Side-chain changes in a nanobody modelled against ribosomal protein uL29

The site on archaeal large ribosomal subunit protein uL29 posed a mixed chemical problem: its helices placed positively charged arginines beside nonpolar leucine, isoleucine and methionine, so a binder had to accommodate both at close range. All structures and binding outcomes here were computed, not measured.

Target: MAALKTADIRNMSVEERNQKLKELRDELMHERGVSAMGGAPSSPGAIRALRLNIARILTVQKEEEEI

Starting nanobody: QVQLVESGGGSVQAGGSLRLSCVASGDLSDYDLVGWFRQAPGKEREGVAALVVSSGATYYADSVKGRFTVSLDNAKNTVYLQMNSLKPEDTALYYCAALDDEDGDPDGLGDEYYWGQGTQVTVSA

Folding the sequences together gives this model.
Amino acid sequence: MAALKTADIRNMSVEERNQKLKELRDELMHERGVSAMGGAPSSPGAIRALRLNIARILTVQKEEEEI
Amino acid sequence: QVQLVESGGGSVQAGGSLRLSCVASGDLSDYDLVGWFRQAPGKEREGVAALVVSSGATYYADSVKGRFTVSLDNAKNTVYLQMNSLKPEDTALYYCAALDDEDGDPDGLGDEYYWGQGTQVTVSA
Repeated sequence: MAALKTADIRNMSVEERNQKLKELRDELMHERGVSAMGGAPSSPGAIRALRLNIARILTVQKEEEEI
Repeated sequence: QVQLVESGGGSVQAGGSLRLSCVASGDLSDYDLVGWFRQAPGKEREGVAALVVSSGATYYADSVKGRFTVSLDNAKNTVYLQMNSLKPEDTALYYCAALDDEDGDPDGLGDEYYWGQGTQVTVSA
């Protein structure tokens, strides 16, 4: 899972940030569901990487006063 | 925070069916993932079936695919596990679980499973 760059997040629209957040949350829940059943993650540290990208988006949303 | 109460366990012969229910004291729509785990004597607890609350996506252990179905009734605040074609190997204490994931916490400290006390399922040959 590649780290999102803050500059790229800042260049998104409000709608684009919300859509990306939804995509990342869906991916996170998929990884949690697989992990709960004893399955291997899609990549090493996938859950942590997803959480970091979610946190980066939330930070920008707060800076932009969207939330 | 949420209290989970399982019911529906019992004894059944191989090939039989049971339906487990798990009633929650809190609103299950506030949780990310709900489901069922089990622990047989002398074994580690293992995941059986899970459902993502927001999407309805389901996940199953390979050993139960095609035989067990997890479902959620938001109106009744209840998670179900329909268990068909039961085998002696399914004998275990079955736990209901709910997950509240702190998805914005990069330190990973938000992984909180809440557990019921369990309901016994015994499948005789």

Residues were numbered sequentially along each chain, without an antibody scheme. Each mutant was made from the baseline, the best design up to that point, and compared with it.

The first mutant, G104->K, replaced a CDR3 glycine that grazed target I54, A55 and L58. It likely tied with the baseline on binding. The lysine found no lasting partner, suggesting that this position contributed little.

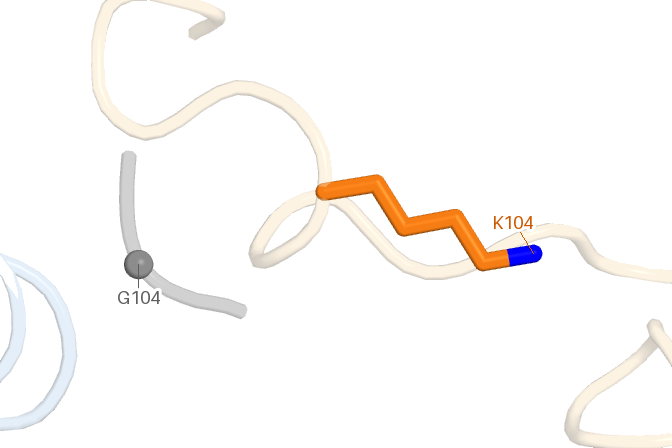
G104->K, with the old binder overlaid on the new pose; close-ups show old side chains in gray, new ones in orange and target residues in blue, though none is near enough here. These views use one predicted model apiece and draw its polar contacts as dashes; the description keeps to bonds found in a majority of the models.

Y59->E changed a CDR2 tyrosine that hydrogen-bonded to target H30 and packed against H30, G33 and V34. The prediction was a loss in affinity. No reliable pose emerged; glutamate presumably could not cover this patch as the ring had.

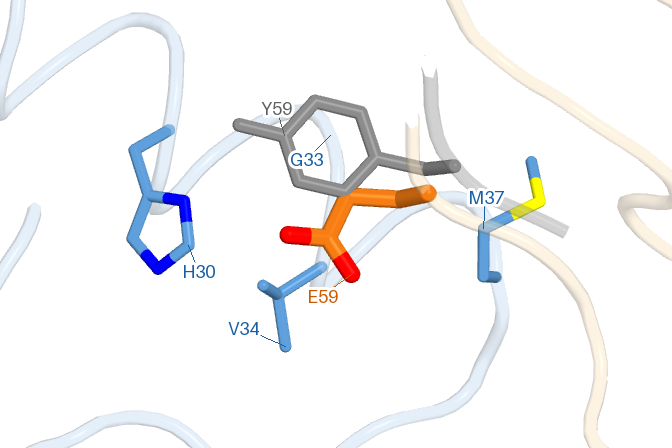
Y59->E with target H30, G33, V34 and M37.

D103->W/D111->Y replaced two CDR3 aspartates. D103 had paired with target R25 and touched I54, while D111 had paired with R32 and R51. Predicted recognition of the target was intact. W103 lay against L28 and I54, and Y111 against R32. Binder F37 reached target A36, binder E102 gained a backbone hydrogen bond with R51, and binder D101 left M29. The new contacts may have offset the lost salt bridges.

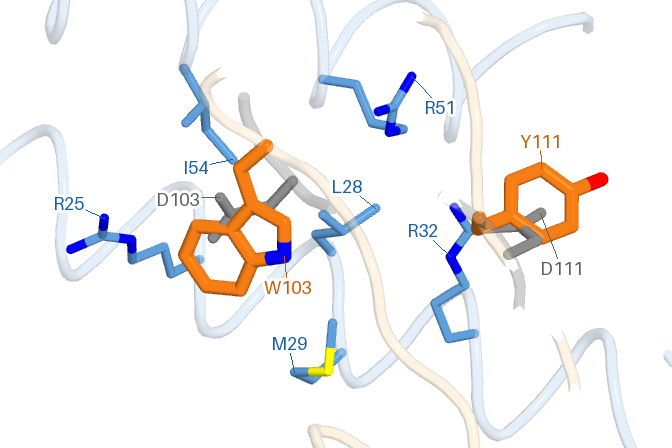
D103->W/D111->Y with target R25, L28, M29, R32, R51 and I54.

D103->Y altered only the aspartate at target R25 and I54. Binding was expected to persist essentially unchanged. The tyrosine rested on target L28 and M29, implying that nonpolar contact could substitute for the R25 salt bridge.

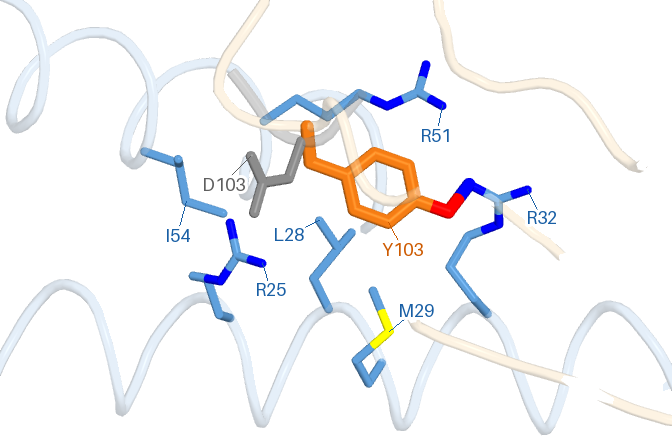
D103->Y with target R25, L28, M29, R32, R51 and I54.

D32->W/P106->W replaced a CDR1 aspartate lying against target M29 and a CDR3 proline that touched L52 and made a backbone hydrogen bond to R48. The pair sharply reduced predicted binding. The complex could not be modelled with confidence. Crowding was plausible, but neither tryptophan could be singled out.

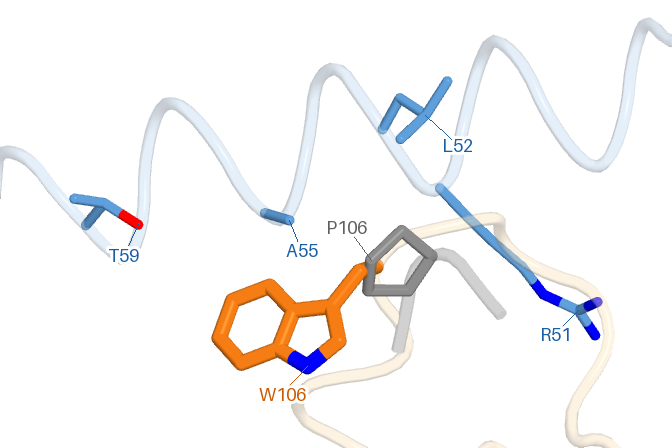
P106->W, with the mutant overlaid on the earlier pose, near target R51, L52, A55 and T59.

A57->I/D103->L changed a CDR2 alanine with no stable target contact and the aspartate at target R25 and I54. This mutant likely won on binding and became the baseline. I57 stayed clear of the target, L103 packed against R25, L28 and I54, and binder G108 gained a backbone hydrogen bond with R51. Leucine may have fitted this partly nonpolar patch better than the aromatics had, although neither change was tested alone.

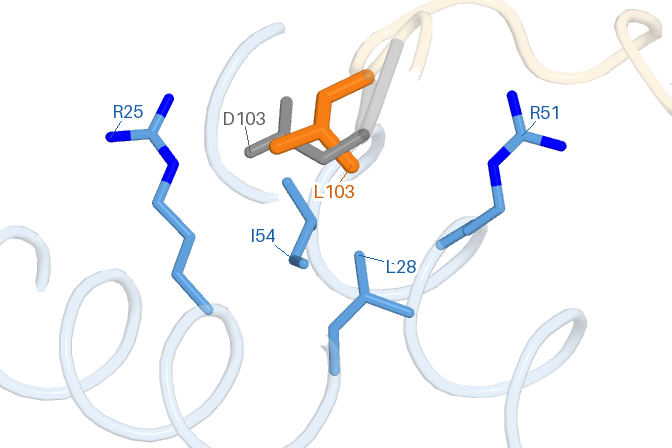
D103->L with target R25, L28, R51 and I54.

D101->E lengthened a CDR3 acid that formed salt bridges with target R32 and R51. The models indicated a gain in affinity, and the change was carried forward. Glutamate kept both bridges and added packing on L28 and M29 and a backbone hydrogen bond with R51. Its extra methylene probably let it serve charged and nonpolar neighbours together.

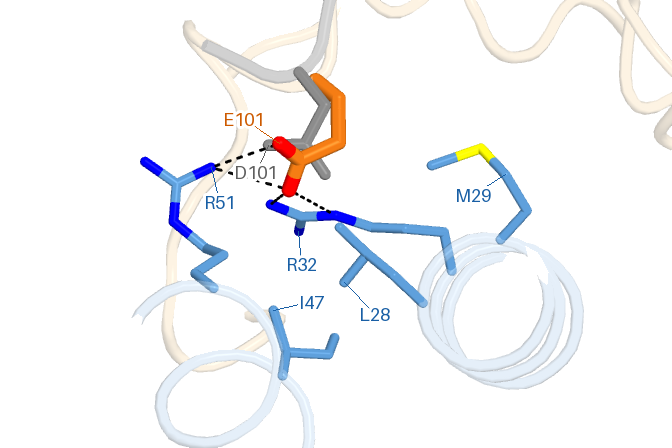
D101->E with target L28, M29, R32, I47 and R51.

D105->Q neutralised a CDR3 residue that had a backbone hydrogen bond with target R32. Modelled recognition was preserved. Q105 and binder G104 made backbone hydrogen bonds with R51, and binder E112 paired with R32. The loop apparently traded contacts without net benefit.

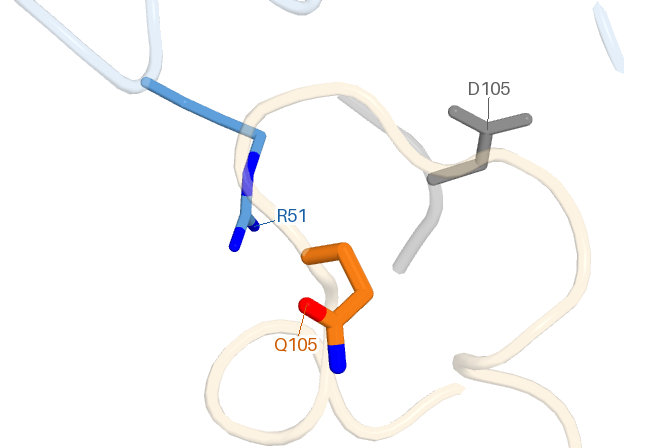
D105->Q near target R51, with the old binder overlaid on the new pose.

P106->D replaced the proline, which now packed on target R48 and shared a backbone-to-backbone hydrogen bond with it. Binding was expected to hold steady. The aspartate had no consistent contact, so the proline's interactions appeared dispensable.

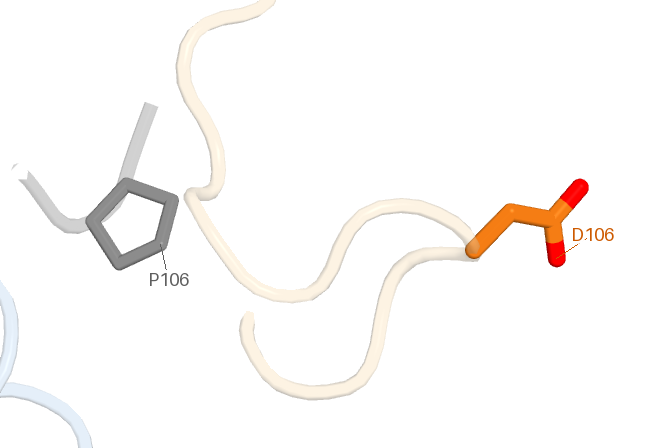
P106->D, with the old binder overlaid on the new pose and no target residue near enough to draw.

P106->L exchanged the same proline at target R48 for a larger nonpolar residue. It did essentially nothing to predicted binding. Leucine leaned on target R51 instead, again suggesting a tolerant position.

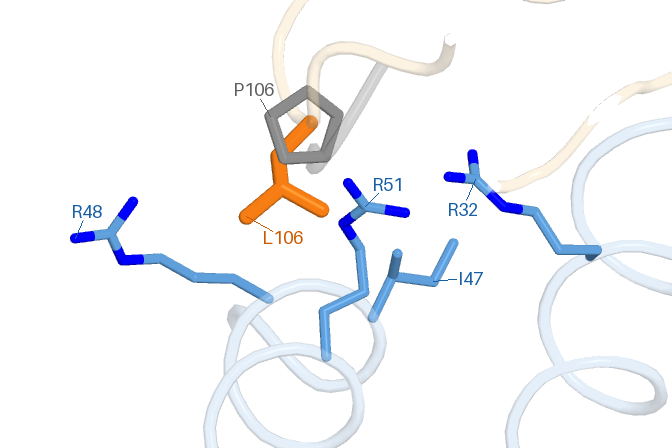
P106->L with target R32, I47, R48 and R51.

Y59->W enlarged the ring that hydrogen-bonded to target H30 and also covered G33 and V34. It likely lost on binding by a wide margin, and no dependable pose was found. Aromatic character alone seemed insufficient; tyrosine's size or hydroxyl probably mattered.

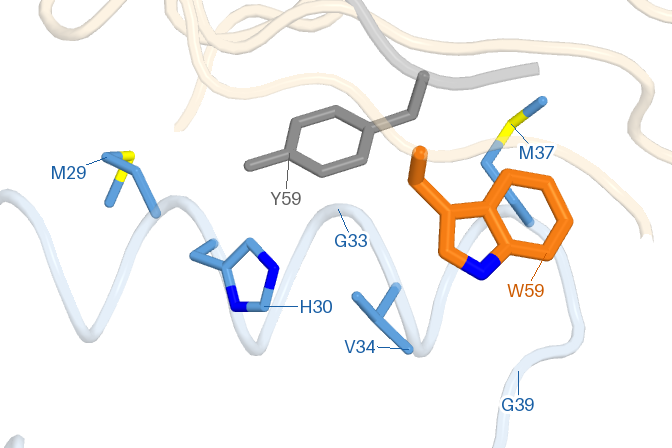
Y59->W with target M29, H30, G33, V34, M37 and G39.

L33->Y/E101->Q changed a CDR1 leucine packed on target R32 and the glutamate that bridged R32 and R51 while touching L28 and M29. The computed result was a large loss in affinity, with no trustworthy pose. Lost charge at 101, added bulk at 33, or both could have been responsible.

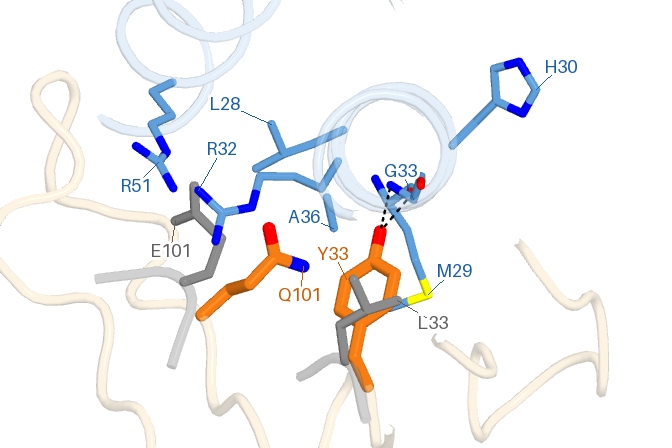
L33->Y/E101->Q with target L28, M29, H30, R32, G33, A36 and R51.

D111->G removed an aspartate that, in this baseline, no longer held any steady target contact. Predicted recognition was better, and the mutant became the baseline. Glycine only brushed target R32 and R51, so contacts did not explain the gain. Shedding an unpaired charge or freeing the backbone may have helped.

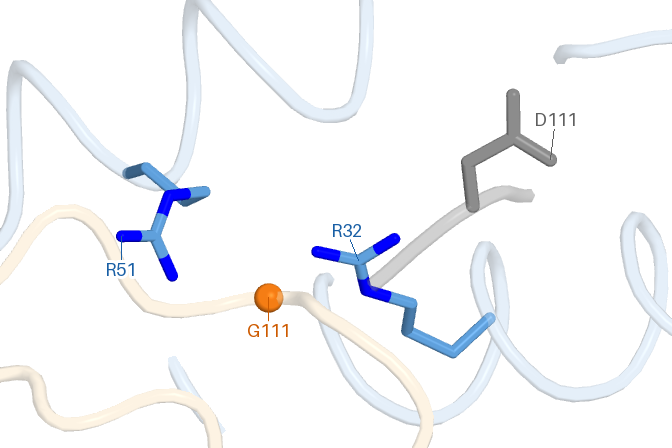
D111->G near target R32 and R51, with the old binder overlaid on the new pose.

G110->P stiffened CDR3 at a glycine in marginal contact with target R51. Binding was expected to stay about level. The proline had no stable partner, and binder L103 lost target I54. Binder D105, P106 and G108 gained backbone hydrogen bonds with target R32, R48 and S35, respectively, which perhaps compensated.

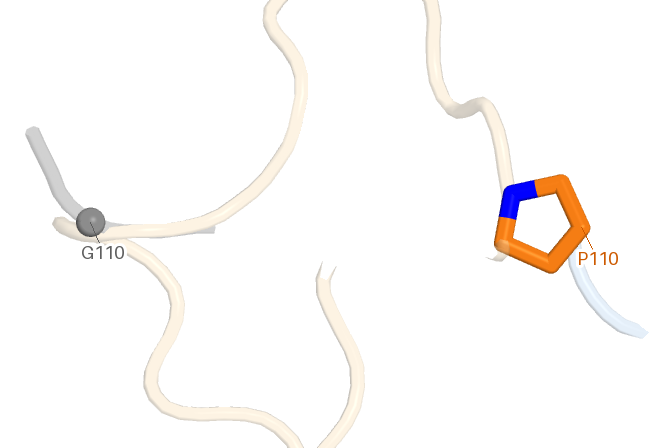
G110->P, with the old binder overlaid on the new pose and no target residue near enough to draw.

Y59->V shortened the tyrosine, which still hydrogen-bonded to target H30 and packed on H30 and G33. This greatly reduced predicted binding and left the pose unresolved. Like glutamate and tryptophan, valine presumably could not reproduce the combined fit of ring and hydroxyl.

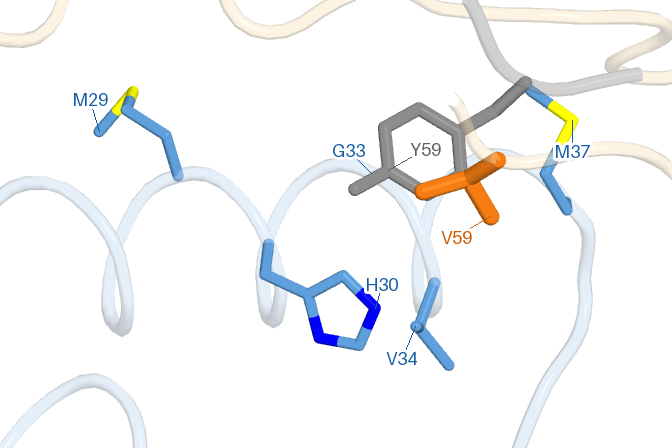
Y59->V with target M29, H30, G33, V34 and M37.

Y113->S replaced a CDR3 tyrosine that only skimmed target R32 and A36. It likely lost heavily on binding, and no credible pose was obtained. Such light contacts did not account for the loss; the ring may have supported the loop's shape.

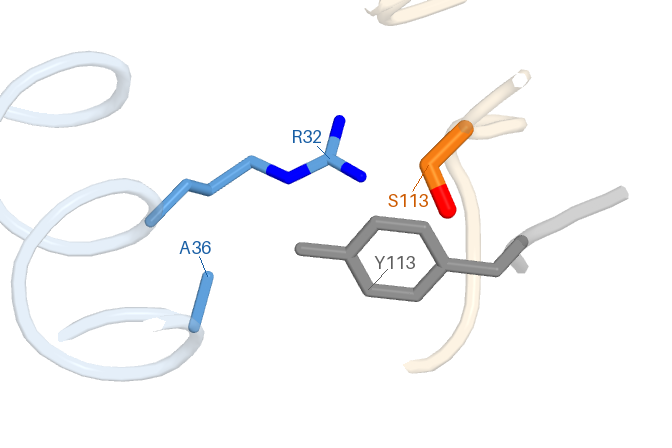
Y113->S with target R32 and A36.

The best design carried A57->I/D101->E/D103->L/D111->G. It was predicted to bind far better than the starting nanobody, and its interface was modelled with moderate confidence.

Final nanobody: QVQLVESGGGSVQAGGSLRLSCVASGDLSDYDLVGWFRQAPGKEREGVAALVVSSGITYYADSVKGRFTVSLDNAKNTVYLQMNSLKPEDTALYYCAALDEELGDPDGLGGEYYWGQGTQVTVSA

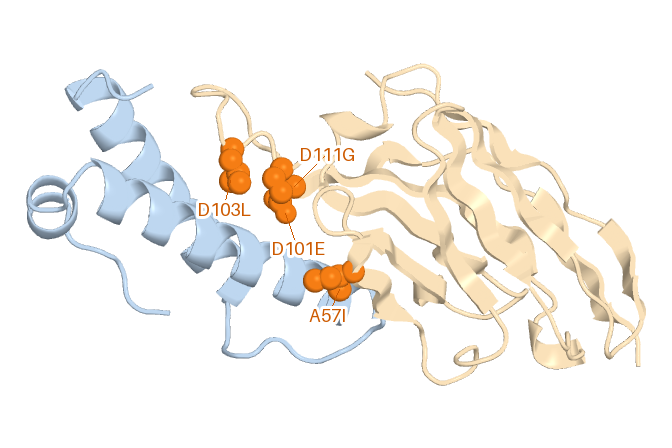
The final complex, with the target in pale blue, the binder in pale orange and side chains differing from the start as orange spheres.

Overall, the predictions favored a binder with glutamate at 101, long enough to bridge target R32 and R51 while packing on L28 and M29, and tyrosine at 59 against target H30 and G33. They also favored leucine at 103, finally lying on target R51 and I54, although its gain came jointly with I57. Around this core, binder L33 and L99 packed on target R32, binder D32 and V52 on M29, and framework F37 on A36.

Acidic residues were not favored everywhere on this arginine-rich surface: glycine was preferred at 111 once the aspartate there had no partner. Binder positions 104, 105, 106 and 110 accepted single changes without predicted benefit. The models argued against replacing Y59, shrinking Y113, placing tryptophans at both 32 and 106, or combining a bulkier residue at 33 with a neutral one at 101.